# Mutating a helical minibinder against an S23 ribosomal protein

The target was an S23 ribosomal protein from Bacteroidota, possibly a single domain of it. The site was a helical surface with a mix of charged, polar and hydrophobic side chains.

Target sequence: MDFVTEIYLLTNDYPKEEMFGLISQTRRAATSIPFNIAEGSAKSSDKDFARFLEMAIGSSMELETALIVAFNLKYIDLQKLAEKQSKITELQKMIYKFKTNLN

The starting design was a 77-residue minibinder that presented two helices to this surface.

Starting sequence: SEEAKKLRKEMDEAFENASEAREEYSEKVEEVMEKGVDDKEAMEKLMESGDKLKDANKEMEKAIFAVQENEAAEANN

Predicted starting complex, target first:
Amino acid sequence: MDFVTEIYLLTNDYPKEEMFGLISQTRRAATSIPFNIAEGSAKSSDKDFARFLEMAIGSSMELETALIVAFNLKYIDLQKLAEKQSKITELQKMIYKFKTNLN
Amino acid sequence: SEEAKKLRKEMDEAFENASEAREEYSEKVEEVMEKGVDDKEAMEKLMESGDKLKDANKEMEKAIFAVQENEAAEANN
């Protein structure tokens, strides 16, 4: 199951009051990661690609922050937070390393 | 340019700082998993490390913005 789908399913269990708050913010951050990678990969230059990879990294940090907030609000349990955080960590390391090698 | 190099160095440092804060947070998560969510001291340390990680993530976002803003300015000049 891809990571964006996991985030959508995870946020389905949040209180409905969050639909235009934390749910929307979390889903937007999650979808921005692959969208920025895909858009960057279509660019003709490595510098443009790197710029979009930087935006993907920023979105991943926004996503992590939103998940920490969700845990603090008790919308997700600690195990769910740890699983998603582990995947974010791997993604961040791979994107940043790849971006650095484009130079 | 020297400004672009400085900002990229600062962005790399922000990434490392966020990575360190993330490792610390992960360690506190493990401690709470071992001791239980009812352990007040472990939960307090987790919450403190979470605040630090959120701050580090925000600083990384600012650093990325600064690099990209400078690159746009230099490309137009």
């Amino acid at each position: 199951m891809d990571f964006v789908t996991e985030i959508y399913l995870l946020t389905n269990d949040y209180p409905k009051e969050e639909m235009f708050g934390l749910i929307s913010q979390t889903r937007r951050a999650a979808t921005s990661i692959p969208f920025n990678i895909a858009e960057g990969s279509a660019k003709s230059s490595d510098k443009d690609f790197a710029r979009f990879l930087e935006m993907a990294i920023g979105s991943s940090m926004e996503l992590e922050t939103a998940l920490i907030v969700a845990f603090n609000l008790k919308y997700i349990d600690l195990q769910k937070l740890a699983e998603k955080q582990s995947k974010i960590t791997e993604l961040q390391k791979m994107i940043y390393k790849f971006k650095t090698n484009l130079n | 340019s020297e400004e672009a190099k400085k900002l990229r160095k600062e962005m790399d440092e922000a990434f490392e700082n966020a990575s360190e804060a993330r490792e610390e947070y992960s360690e506190k998560v493990e401690e709470v998993m071992e001791k239980g969510v009812d352990d007040k001291e472990a939960m307090e340390k987790l919450m403190e490390s979470g605040d630090k990680l959120k701050d580090a993530n925000k600083e990384m976002e600012k650093a990325i913005f600064a690099v990209q803003e400078n690159e746009a300015a230099e490309a137009n000049n």

All structures were predicted, and every binding outcome was inferred from them without measurement. Each variant was built on, and compared with, the best design up to that point, called the baseline. Mutations always refer to the binder.

## 1. N57L

N57L was predicted to weaken binding greatly. Binder N57, on helix 2, had packed against target M61 and hydrogen-bonded to its backbone and to target E64 and T65. Leucine packed against M61 and E64 but could form none of those bonds. Other contacts shifted too, but the missing hydrogen bonds were the likeliest cause.

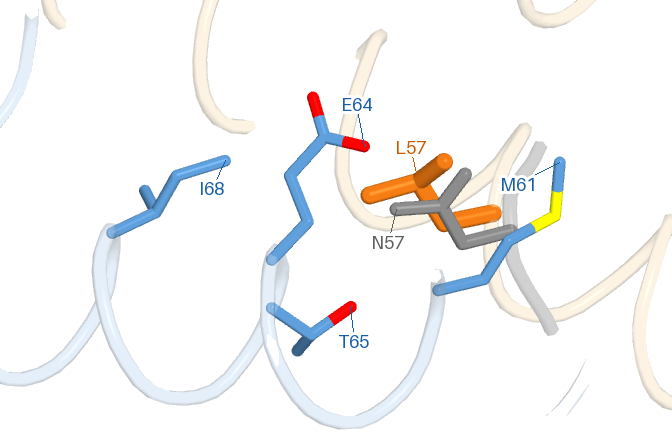
N57L beside target M61, E64, T65 and I68, with the old side chain gray, the new one orange and target residues blue. Here and below, any dashes link polar atoms that lie close in one sampled model; the text goes by what most predictions agree on, which may be fewer bonds.

## 2. K54R

The K54R complex was modelled as far less tight than the baseline. Binder K54, on helix 2, had rested against target T65 and I68. Arginine kept the charge but made no lasting contact, and binder N57 lost its bonds to T65 and the M61 backbone. Fit therefore seemed more important here than charge.

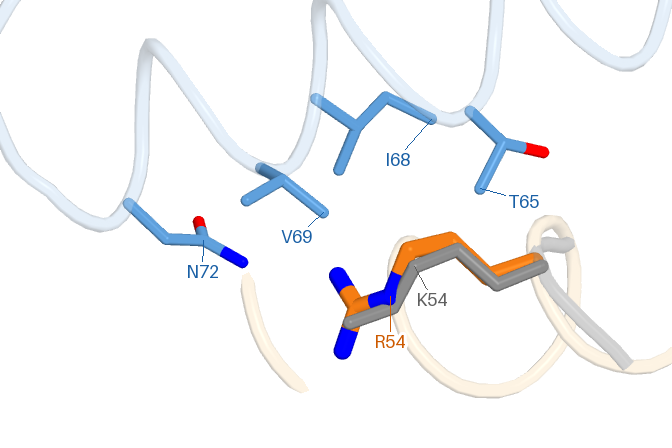
K54R with target T65, I68, V69 and N72.

## 3. L46H

By the model's reckoning, L46H was a much weaker binder than the baseline. The leucine, on helix 2, had packed against target F71. The variant could not be placed reliably, so its contacts were unknown, but a polar ring may have suited this hydrophobic spot poorly.

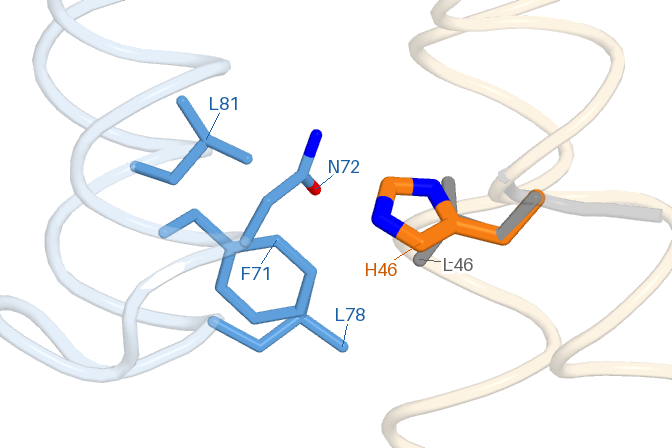
L46H laid onto the baseline pose, near target F71, N72, L78 and L81.

## 4. L46A

The prediction for L46A was weaker binding, though the drop was smaller than with histidine. Alanine remained nonpolar but no longer held contact with target F71, suggesting that the position also needed leucine's reach.

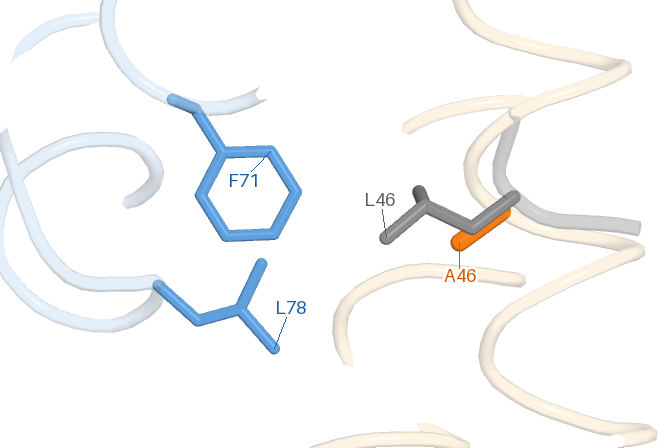
L46A with target F71 and L78.

## 5. Y25F+L53R

The complex with Y25F+L53R was computed to be much looser than the baseline. Binder Y25, on helix 1, had packed against target I68, L81 and Q85, and binder L53, on helix 2, against E64 and I68. No dependable pose emerged. Placing a charge beside hydrophobic I68 was a plausible cause, but losing the tyrosine hydroxyl could also have mattered.

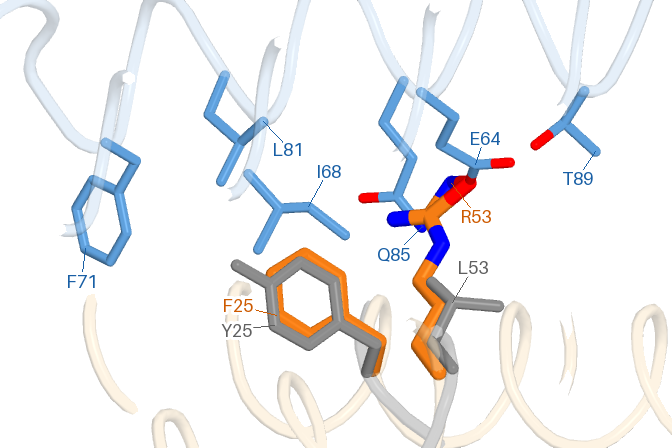
Y25F+L53R with target E64, I68, F71, L81, Q85 and T89.

## 6. M11N

The model rated M11N a far weaker binder than the baseline. The methionine, on helix 1, had lain against target E54, which the shorter asparagine only grazed. Lost packing and asparagine's low helix propensity may both have contributed, though the contact change was small for so large an effect.

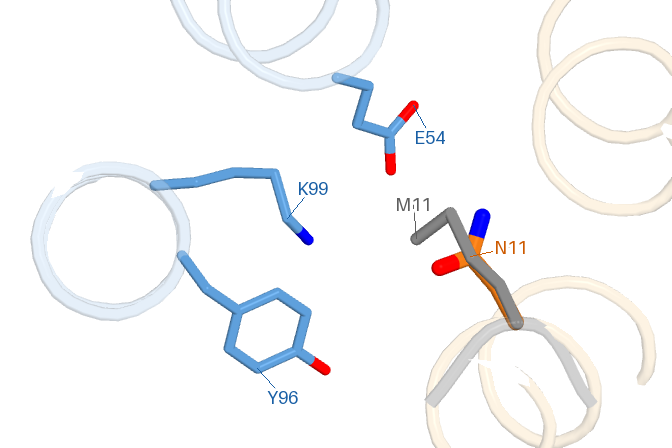
M11N with target E54, Y96 and K99.

## 7. E44D+Q68H

E44D+Q68H was predicted to strengthen binding, and it became the baseline. Both positions lay on helix 2, and neither acid at binder position 44 had a persistent target contact. Binder H68 kept glutamine's packing against target R51 and its hydrogen bond to target E54, but lost the bond to the R51 backbone. Histidine's flat, polar ring may have suited this charged pair, but the contacts did not explain the gain, and neither mutation was tested alone.

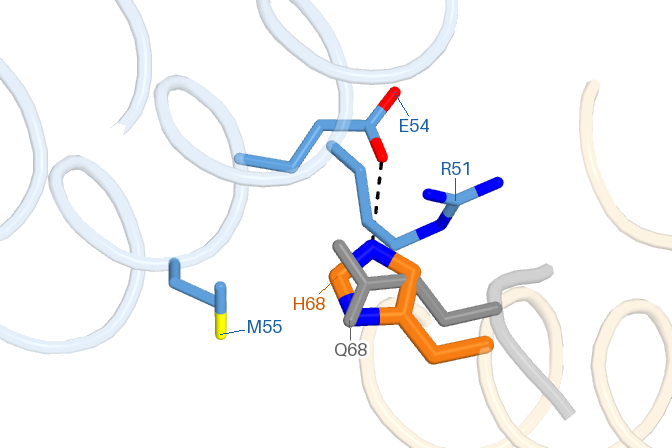
Q68H with target R51, E54 and M55.

## 8. L46F+K54E

In the model, L46F+K54E formed a far weaker complex than the new baseline. The variant had no trustworthy pose. It put a bulkier ring where leucine had met target F71, and an acid where lysine had met target T65 and I68. Either change could have disturbed the packing.

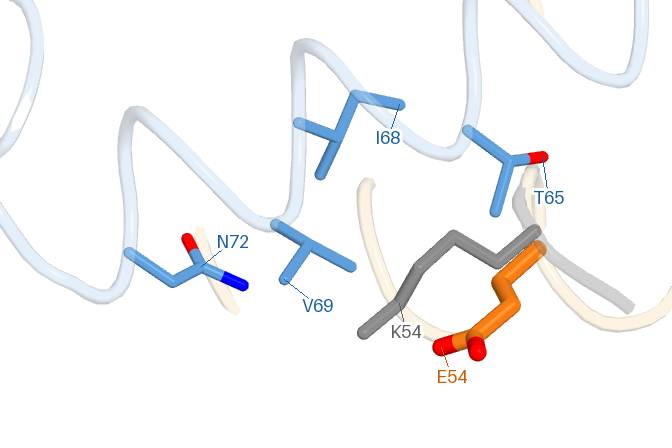
K54E laid onto the baseline pose, near target T65, I68, V69 and N72.

## 9. R8D+Y25R

As modelled, R8D+Y25R was a much poorer binder than the baseline. Binder R8 had formed a salt bridge with target E54 while lying near the like-charged K99, and aspartate paired with target R51 instead. Binder R25 kept tyrosine's contact with target I68 but lost L81 and Q85, and binder N57 lost its bond to the M61 backbone. Reduced packing may have hurt, though the mutations' effects could not be separated.

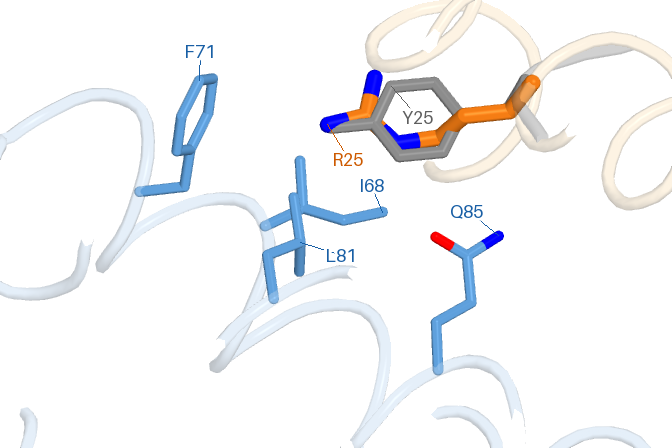
Y25R with target I68, F71, L81 and Q85.

## 10. N57M

N57M was expected to weaken binding sharply. Its position on the target was too uncertain for contacts to be read. Like leucine, methionine lacked the amide that had bonded to target E64 and T65, which again suggested a need for polar chemistry.

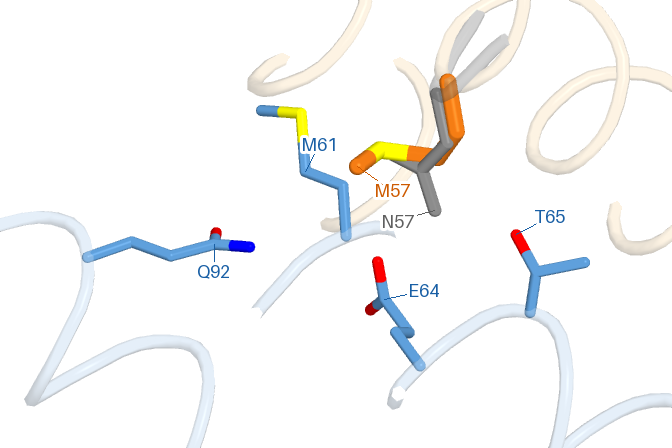
N57M laid onto the baseline pose, near target M61, E64, T65 and Q92.

## 11. Y25W+L53E

The predicted Y25W+L53E complex was far less tight than the baseline. Binder W25 kept target L81 and Q85 and reached A82, but lost I68. Binder E53 retained leucine's packing and gained a hydrogen bond to Q85, yet brought its negative charge close to target E64. Binder N57 also lost its bond to the M61 backbone. Repulsion and the altered ring packing were both possible causes.

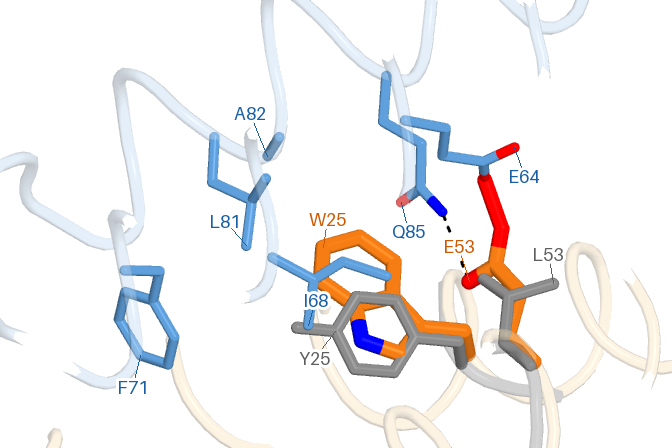
Y25W+L53E with target E64, I68, F71, L81, A82 and Q85.

## 12. F15W

By the model's estimate, F15W was a stronger binder than the baseline, and it was carried forward. In the baseline, this helix 1 phenylalanine had packed against target I57, M61 and Y96. Tryptophan kept those contacts and added target Q92, which phenylalanine had touched in the starting design. The larger ring probably covered this mostly hydrophobic patch more fully.

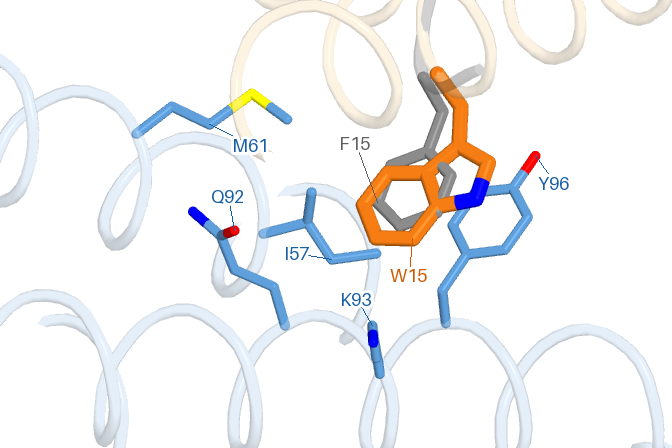
F15W with target I57, M61, Q92, K93 and Y96.

## 13. N57I

The calculation indicated that N57I greatly weakened binding relative to the updated baseline. Isoleucine packed against target M61 and E64 but gave up the hydrogen bonds to E64 and T65, and binder L53 lost contact with E64. As with leucine, nonpolar packing apparently could not replace those bonds.

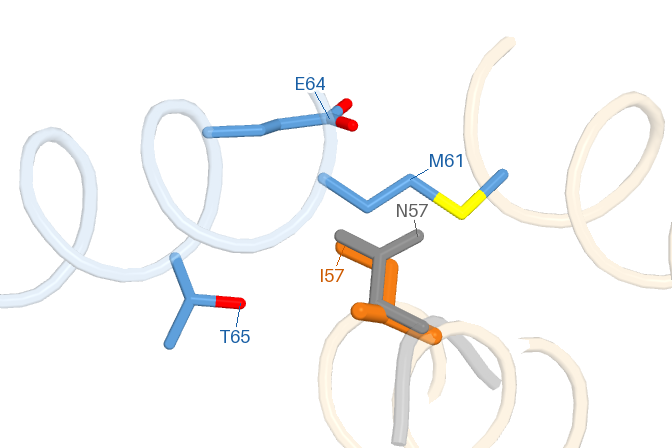
N57I with target M61, E64 and T65.

## 14. Y25N+G50P

The Y25N+G50P complex was predicted to be much weaker than the baseline. No reliable pose was found. Asparagine removed the ring that had covered target I68, L81 and Q85. Proline replaced a glycine that had just brushed I68, and may have distorted helix 2. Either mutation could have been responsible.

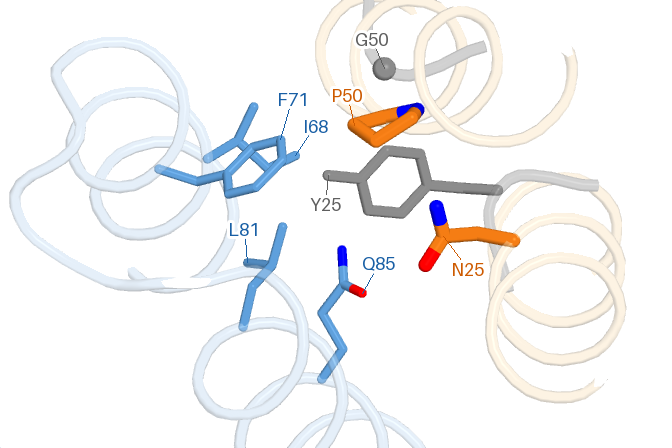
Y25N+G50P with target I68, F71, L81 and Q85.

## 15. M47L

The model judged M47L about as good a binder as the baseline, which was retained. The methionine, on helix 2, had packed against target N72, whereas leucine made only a glancing contact. That packing apparently contributed little.

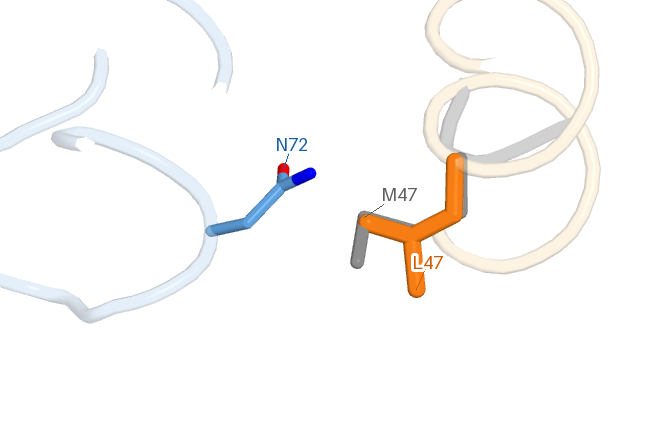
M47L with target N72.

## 16. K54I+E61K

K54I+E61K was predicted to leave binding about unchanged and was not adopted. Binder I54 preserved the packing against target T65 and I68 that arginine had lost, consistent with fit mattering more than charge. Further along helix 2, binder K61 turned a like-charge encounter with target E62 into a salt bridge. Opposing effects of the two mutations could not be excluded.

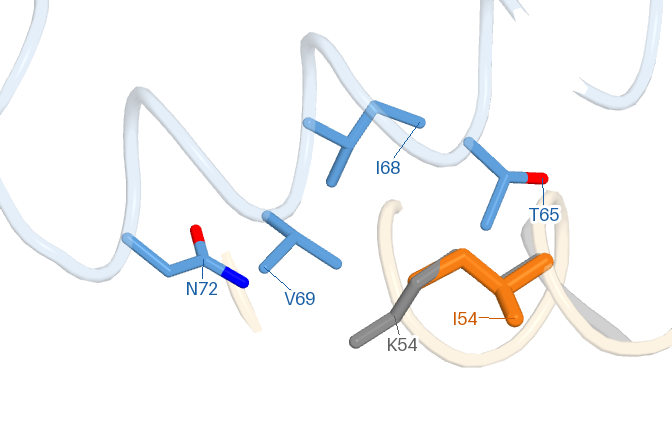
K54I with target T65, I68, V69 and N72.

## 17. E30K

The E30K complex was computed to be about as tight as the baseline, which stayed in place. Neither side chain at this helix 1 position engaged the target consistently, which probably explained why the charge reversal was tolerated.

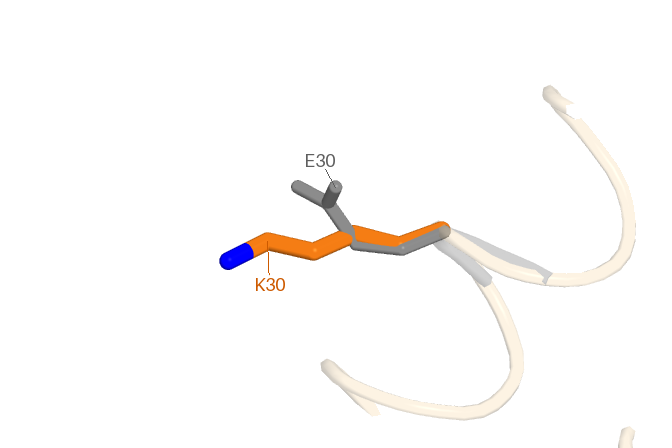
E30K, with no target residue close enough to be drawn.

## 18. E3K+E61K

By the model's reckoning, E3K+E61K bound about as well as the baseline, and it was not kept. Binder position 3, on helix 1, had no stable target contact before or after. Binder K61 again formed a salt bridge with target E62, and it also packed against target G58. Neither variant carrying this bridge showed a predicted gain, perhaps because water weakens surface charge pairs.

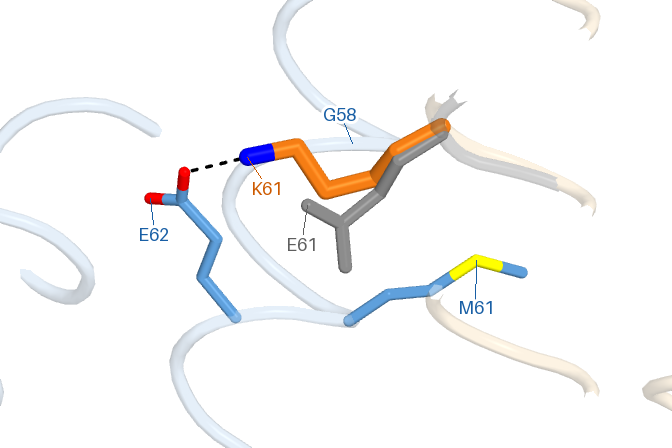
E61K with target G58, M61 and E62.

## The final design and the target's preferences

The best design carried F15W+E44D+Q68H. It was predicted to bind more strongly than the starting design, and its interface was modelled with confidence.

Final sequence: SEEAKKLRKEMDEAWENASEAREEYSEKVEEVMEKGVDDKEAMDKLMESGDKLKDANKEMEKAIFAVHENEAAEANN

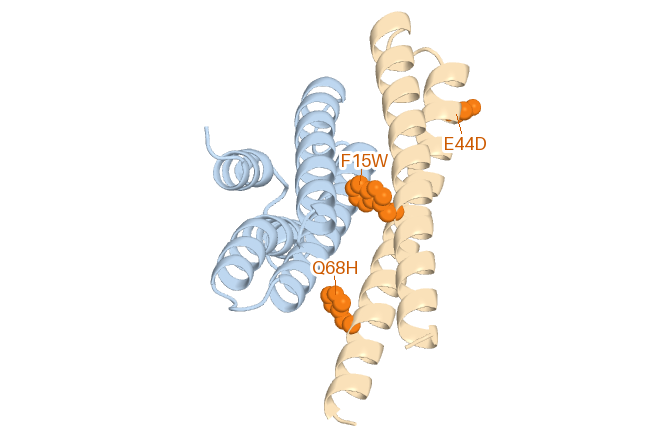
The final complex, with the target pale blue, the binder pale orange and side chains that differ from the start as orange spheres.

The predictions favored a large aromatic at binder position 15, against target I57, M61, Q92 and Y96, and a hydrogen-bonding asparagine at 57, facing target E64 and T65. They also favored leucine at 46 against target F71, methionine at 11 against target E54, and a side chain at 54 that packed on target T65 and I68, as lysine and isoleucine did.

Evidence from paired mutations was less direct. It supported keeping binder Y25 and L53 around target I68, and histidine at 68, alongside D44, facing target R51 and E54. Binder R22 and D12, which bonded to target E64 and Y96 respectively, were never varied.

The predictions argued against hydrophobic residues at binder position 57, histidine or alanine at 46, asparagine at 11 and arginine at 54. More tentatively, they disfavored charges at 25 or 53 and proline within helix 2. Charge reversals at 3, 30 and 61 appeared tolerated but brought no predicted benefit.